Biochemist: The target is the ribonuclease VapC from Pontimonas, with this sequence: MSLVYLDTSAAVKLAMSEPESDALRGWMGATEGDLLSSSLLVTEILRACHPHGPDATIAARGVIDRINFVEVDRSILEIAAYLAPAAMRTLDAIHLATALGKLPFLRALVTYDKRLAVACRDHGVSVVSPGVDL

The starting minibinder is: MDYRKIDFSKLSDEEVTKYASEWVLEAVEDDSEEEKAELVKKISSLSSEQLRKIFNNLAKNYGGNLEAVSLIAKQIFKN

Predicted structure:
């Protein structure tokens, strides 16, 4: 079994048309794996898409329906608190902690956030950002 | 052993797995023998490149904090 973890920046590009969206869809179409993320993503993608109107909201819900979610429990929160670097944003730390729980099965984590990408690589997570070089 | 001083990038593939397992077992010394054996098995299932990156980062950022090492190792290897 192979998993692909999406953070907020990746999920938004699937829901809305951004410069990297075509590259991301192409990469995902060529890549086998079940989609994974934190349950935080539900709130994050809807908040990002909701201001752009009902079509964007519908697209966001379509992306949500494709993803398997890991609930944020106390264990994930405590691990996220310890993750380096100390300056990492809390939401990024929760995404990384969540992805680490599936590391043996994780083909890649998809992000366009430079800070999260660096932190993931430092923790042994393979990172892809189709369409750009982070 | 002082795992803060080990440069995992310089170890052989066999040494990486050995020292990673020893460090995690020290961090979870109160776990059952069955839990410890499962952790070692999962550590051995990762590539040496992944282990070098993980454990150099643990040494640099968490070195003497066995609780942090225990939590992080369990998150990586027990899920």
């Amino acid at each position: 079994m192979s998993l692909v973890y999406l953070d907020t920046s990746a999920a938004v590009k699937l829901a809305m048309s951004e410069p990297e969206s075509d590259a991301l869809r192409g990469w995902m179409g060529a890549t086998e794996g079940d989609l994974l993320s934190s349950s935080l993503l539900v709130t994050e993608i809807l908040r990002a898409c909701h201001p752009h109107g009902p079509d964007a909201t519908i697209a966001a819900r379509g992306v949500i329906d494709r993803i398997n979610f890991v609930e944020v429990d106390r264990s994930i929160l405590e691990i996220a608190a310890y993750l380096a670097p100390a300056a990492m944003r809390t939401l990024d730390a929760i995404h990384l902690a969540t992805a680490l729980g599936k590391l043996p099965f994780l083909r890649a984590l998809v992000t366009y956030d430079k800070r999260l990408a660096v932190a993931c690589r430092d923790h042994g997570v393979s990172v892809v950002s189709p369409g750009v070089d982070l | 052993m002082d795992y803060r001083k080990i440069d995992f990038s310089k170890l052989s593939d066999e040494e990486v797995t050995k020292y990673a397992s020893e460090w995690v077992l020290e961090a979870v010394e109160d776990d059952s023998e069955e839990e410890k054996a499962e952790l070692v098995k999962k550590i051995s299932s990762l590539s040496s490149e992944q282990l070098r990156k993980i454990f150099n980062n643990l040494a640099k950022n968490y070195g003497g904090n066995l609780e942090a090492v225990s939590l992080i190792a369990k998150q990586i290897f027990k899920n």

Structural biologist: All the structures and binding outcomes here are computed predictions, and none has been measured.

Biochemist: What does I54T, in the binder's third helix, do?

Structural biologist: It makes a far better predicted binder and becomes the template. Ile54 only grazes the target's Leu103 and His123, whereas Thr54 rests against Pro104. Elsewhere, binder Leu46 and Gln50 gain packing against the target's Phe105 and Pro104 respectively, and Lys53 gains a hydrogen bond to the Leu103 backbone, although binder Tyr62 stops packing against Tyr82. The smaller side chain may let the helix settle differently.

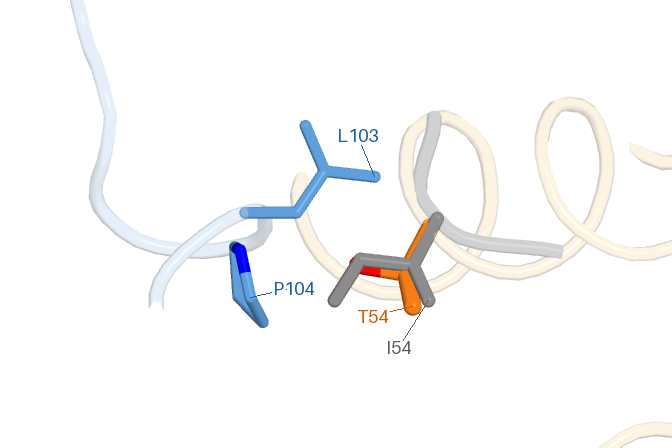
I54T near target Leu103 and Pro104, with the old binder overlaid on the new pose, the old side chain gray, the new one orange and target residues blue. In every panel, a dashed line is a polar contact in that particular model; some don't hold up in repeat predictions, and the text doesn't count them.

Biochemist: And Q75E, in the fourth helix?

Structural biologist: This design is a better predicted binder, so it takes over as the template. Like glutamine, Glu75 hydrogen-bonds to the target's Ser75 and lies against its Ile76, Ile79 and Gly101. It also brings a negative charge near target Asp73, which would normally be unfavorable, so the contacts don't explain the gain.

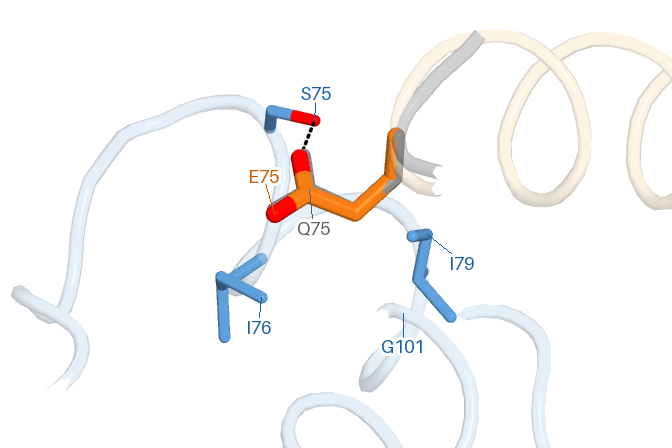
Q75E with target Ser75, Ile76, Ile79 and Gly101.

Biochemist: How does E67D fare in the same helix?

Structural biologist: It is a poorer predicted binder, and Glu67 stays. Both acids lean on the target's Tyr82. Aspartate is one methylene shorter and may meet the ring less comfortably, but no lost contact accounts for the result.

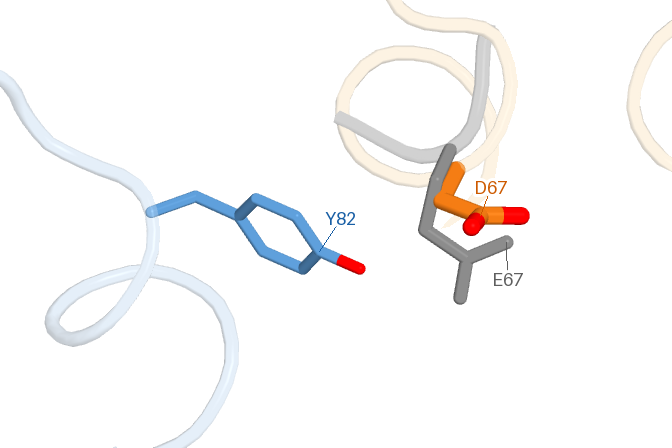
E67D beside target Tyr82.

Biochemist: What about E75N?

Structural biologist: That gives a far poorer predicted binder than the template. Asn75 keeps the hydrogen bond to the target's Ser75 and the contact with Ile79, but loses target Ile76 and Gly101. The hydrogen bond alone seems insufficient, and reach or charge probably matters too.

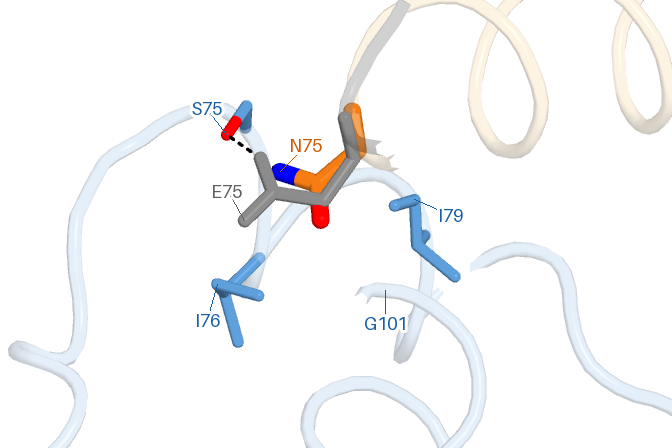
E75N among target Ser75, Ile76, Ile79 and Gly101.

Biochemist: Next door on the binder, what happens with I76V?

Structural biologist: The design is a poorer predicted binder. Valine touches the target's Gly101 and Pro104 just as isoleucine does. With one carbon fewer it plausibly buries less nonpolar surface there, and the template keeps isoleucine.

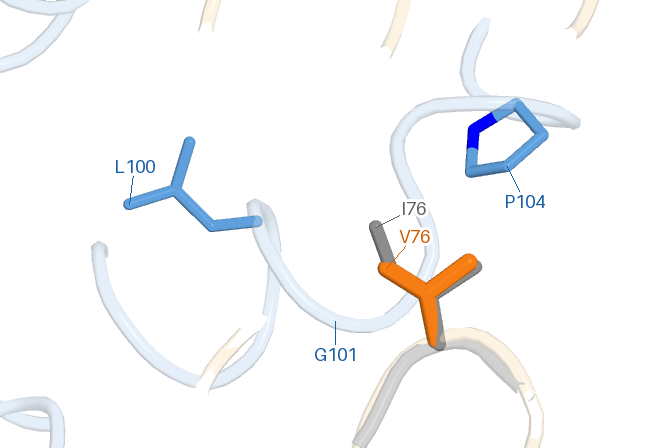
I76V with target Leu100, Gly101 and Pro104.

Biochemist: And the replacement L71V, also in the fourth helix?

Structural biologist: A far poorer predicted binder results. Leu71 lies against the target's Glu78 and Tyr82, while Val71 meets Ile79 and Tyr82. Valine is shorter, branches close to the backbone and is less suited to helices, any of which could spoil the fit.

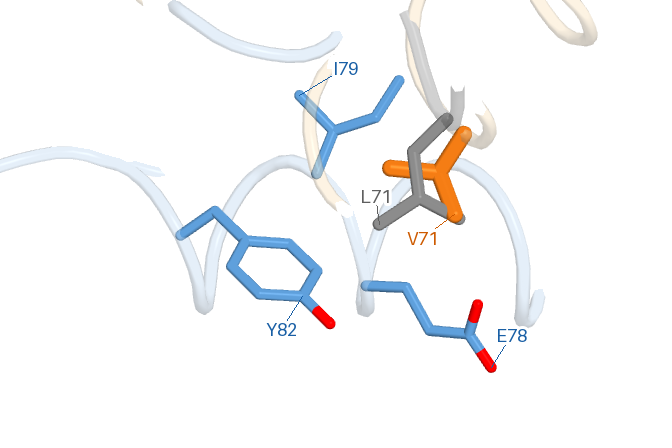
L71V facing target Glu78, Ile79 and Tyr82.

Biochemist: What comes of A68L, a turn earlier?

Structural biologist: It is a better predicted binder and the new template. Ala68 has no consistent contact with the target, but leucine reaches its Ile79 and Tyr82. Binder Leu71 also picks up Ile79, while binder Glu67 lets go of Tyr82. The likely benefit is fuller coverage of this hydrophobic patch.

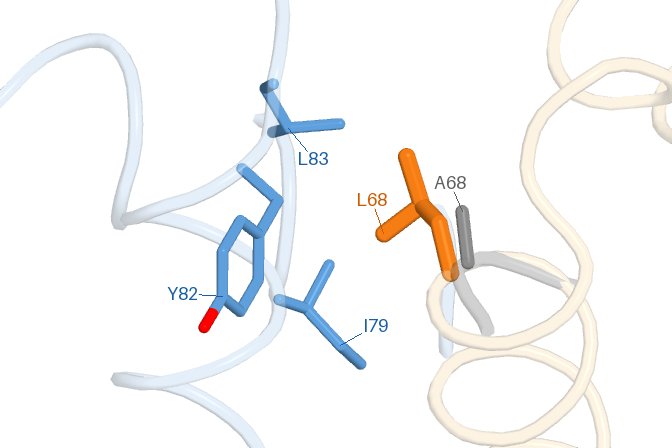
A68L with target Ile79, Tyr82 and Leu83.

Biochemist: Back in the third helix, how does N57I do?

Structural biologist: This one is a far poorer predicted binder. Asn57 sits against the target's Leu103 and hydrogen-bonds to the backbone of His123. Isoleucine's side chain cannot make that bond, which may be the cause, but the design has no reliable predicted placement on the target, so its contacts are unknown.

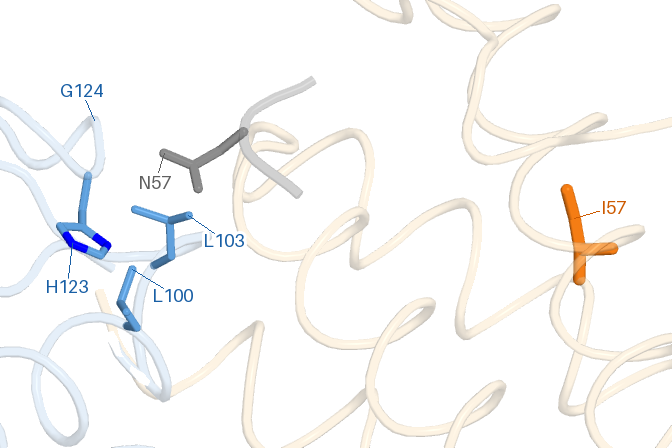
N57I overlaid on the template's pose, with target Leu100, Leu103, His123 and Gly124.

Biochemist: What does L68K do?

Structural biologist: It yields a poorer predicted binder, so Leu68 remains. Lys68 still lies along the target's Tyr82 and adds a hydrogen bond to its backbone, and binder Glu67 also bonds to that tyrosine. However, binder positions 68 and 71 both lose target Ile79. The added polar contacts apparently don't repay the lost hydrophobic packing.

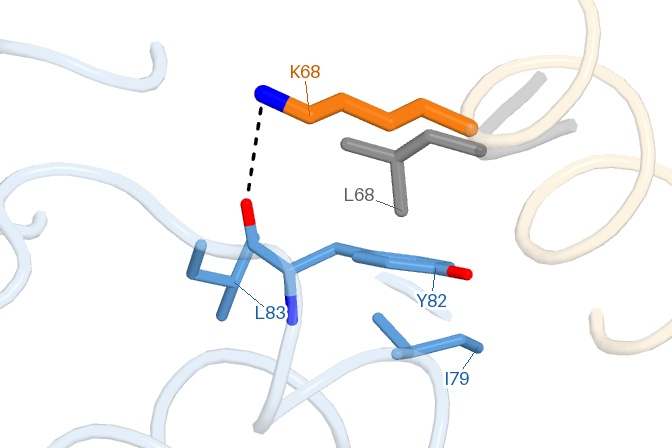
L68K near target Ile79, Tyr82 and Leu83.

Biochemist: How about V16L, in the first helix?

Structural biologist: Predicted binding is about the same. Neither side chain makes a lasting contact with the target, and the template keeps Val16.

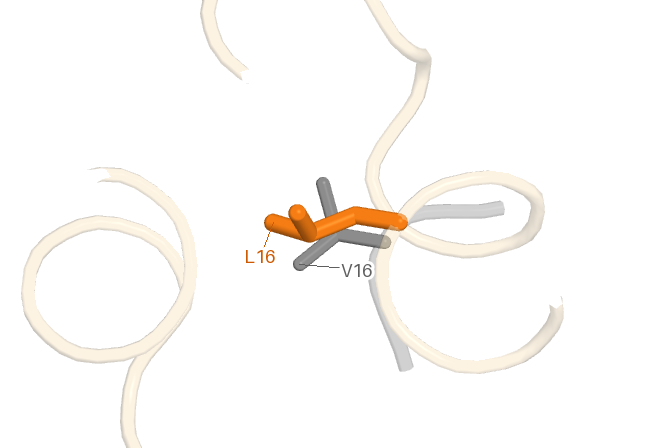
V16L, with no target residue close enough to draw.

Biochemist: And E29K, in a binder loop?

Structural biologist: It is a comparable predicted binder and isn't carried forward. Neither glutamate nor lysine engages the target consistently, which is probably why reversing the charge matters so little.

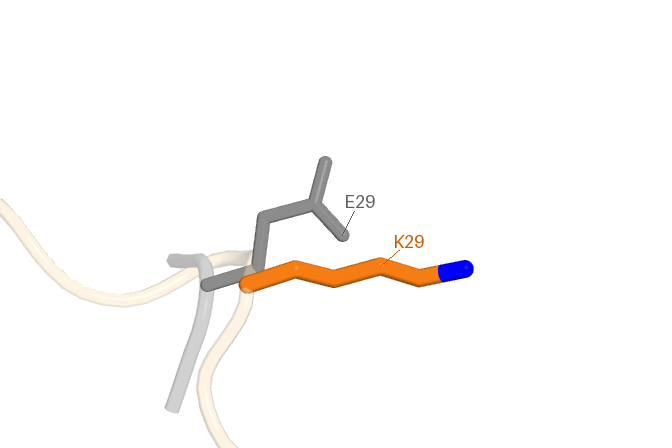
E29K, with no target residue within drawing range.

Biochemist: What about the opposite reversal, K53E, in the third helix?

Structural biologist: That design is a poorer predicted binder. Lys53 rests on the target's Leu103 and hydrogen-bonds to the backbones of Leu103 and Leu106, whereas Glu53 holds no stable contact. Lysine's amino group can donate hydrogen bonds to backbone carbonyls and a carboxylate cannot, which likely explains the loss.

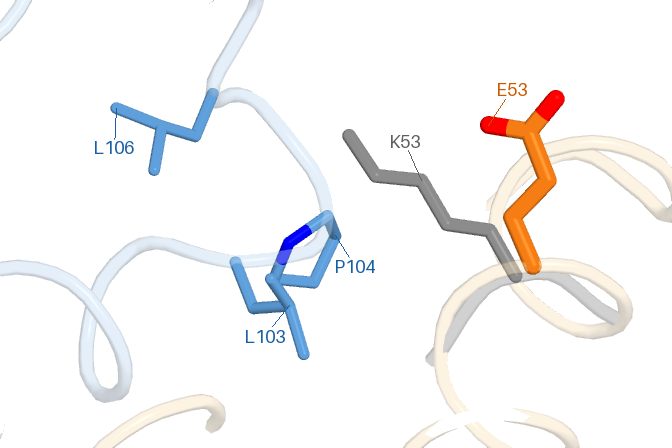
K53E with target Leu103, Pro104 and Leu106.

Biochemist: How does L71Y compare with the template?

Structural biologist: It is a far poorer predicted binder. Leu71 now spans the target's Glu78, Ile79 and Tyr82, and tyrosine retains only the latter two. Both the smaller valine and the larger tyrosine lose Glu78, which suggests that leucine's particular shape suits this site.

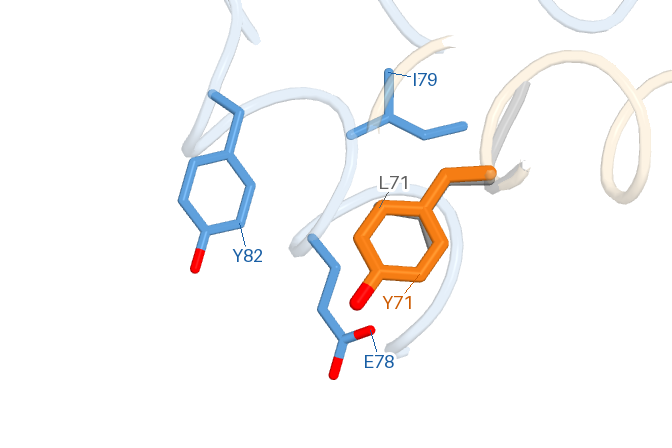
L71Y beside target Glu78, Ile79 and Tyr82.

Biochemist: What is the effect of E75D?

Structural biologist: Aspartate makes a poorer predicted binder. It remains near the target's Asp73, bonds to Ser75 and touches Ile79, but like asparagine it misses target Ile76 and Gly101. Since the charge is unchanged, length appears to matter. The drop is smaller than with asparagine, so the acid seems preferred at either length, for reasons the contacts don't reveal.

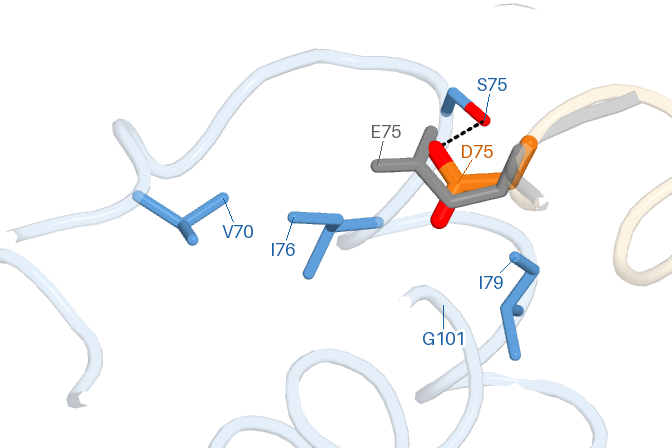
E75D with target Ser75, Ile76, Ile79 and Gly101.

Biochemist: And K53L?

Structural biologist: The result is a far poorer predicted binder, whose position on the target is too uncertain to interpret. Leucine cannot form Lys53's hydrogen bonds to the target's Leu103 and Leu106. That fits the need for a donor suggested by glutamate, though it doesn't explain why leucine costs more.

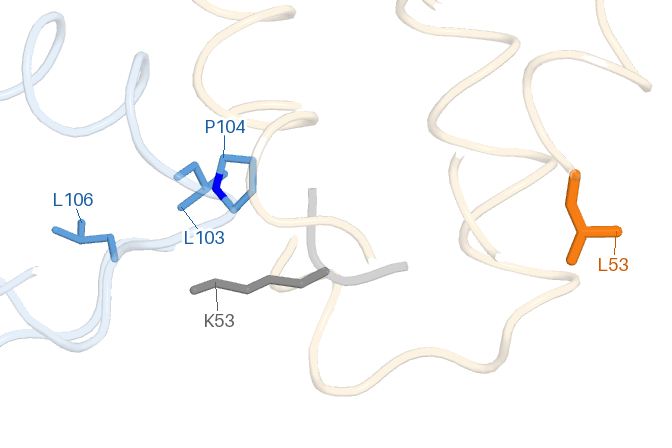
K53L overlaid on the template's pose, with target Leu103, Pro104 and Leu106.

Biochemist: Where does E75G come out?

Structural biologist: As a far poorer predicted binder. Glycine merely brushes the target's Gly101, giving up the hydrogen bond to Ser75 and the packing against target Ile76 and Ile79. Its flexibility may also loosen the binder's fourth helix.

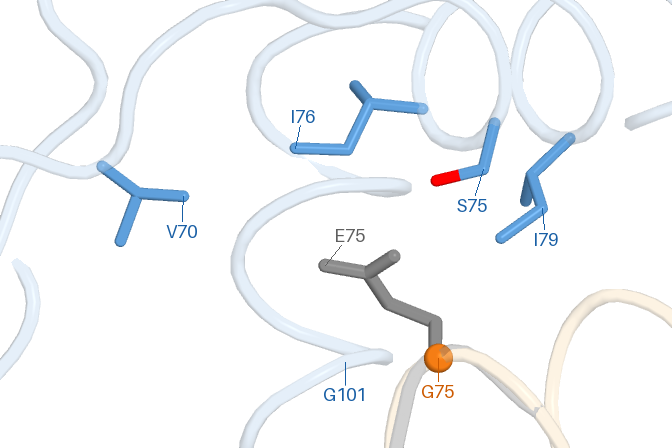
E75G near target Ser75, Ile76, Ile79 and Gly101.

Biochemist: What happens with N61Y, in the third helix?

Structural biologist: This design is a far poorer predicted binder, and the template is unchanged. Asn61 nestles against the target's His123 and hydrogen-bonds to its backbone. With tyrosine, no trustworthy arrangement of the complex emerges. Perhaps the large ring cannot fit where the compact amide does.

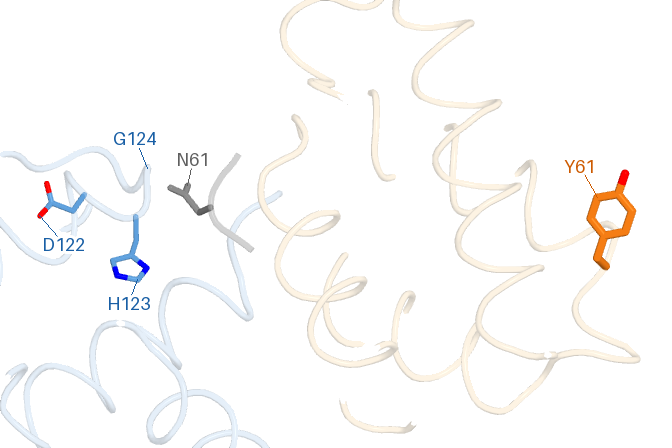
N61Y overlaid on the template's pose, with target Asp122, His123 and Gly124.

Biochemist: Which design is best overall?

Structural biologist: The template carrying I54T, Q75E and A68L. It is a far better predicted binder than the starting design, and its interface is modelled with confidence. Its sequence is: MDYRKIDFSKLSDEEVTKYASEWVLEAVEDDSEEEKAELVKKISSLSSEQLRKTFNNLAKNYGGNLELVSLIAKEIFKN

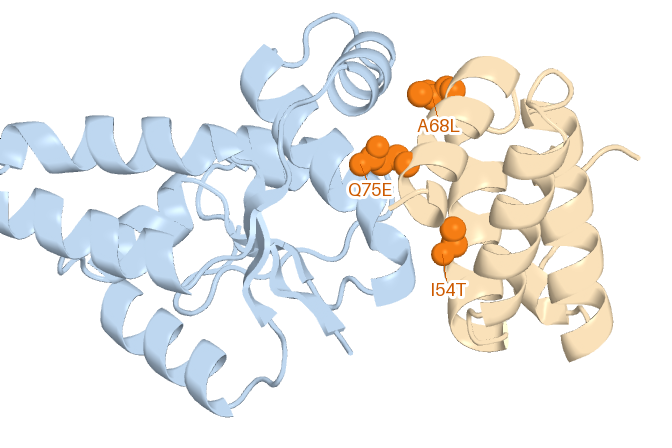
The whole final complex, with the target pale blue, the binder pale orange and side chains that differ from the start as orange spheres.

Biochemist: So what does this target want from a binder?

Structural biologist: The predictions favor an interface carried mainly by the binder's third and fourth helices. The third supplies hydrogen bonds to the target's backbone: Gln50 to Pro104, Lys53 to Leu103 and Leu106, and Asn57 and Asn61 to His123. Around these, a small threonine at binder position 54 suits target Pro104, the binder's loop residue Leu46 covers Pro104 and Phe105, and its Tyr62 meets Leu83 and His123.

On the fourth helix, they favor well-fitted aliphatic side chains: leucines at 68 and 71 over the target's Ile79 and Tyr82, and isoleucine at 76 against Gly101 and Pro104. Binder position 75 does best with glutamate, which bonds to target Ser75 and is long enough to pack against the surrounding residues.

They disfavor shortening binder residues 67, 71, 75 or 76, putting tyrosine at 61 or 71, placing lysine at 68, and giving up the hydrogen-bond donors at 53 or 57. The replacements at 16 and 29, away from the interface, make little predicted difference.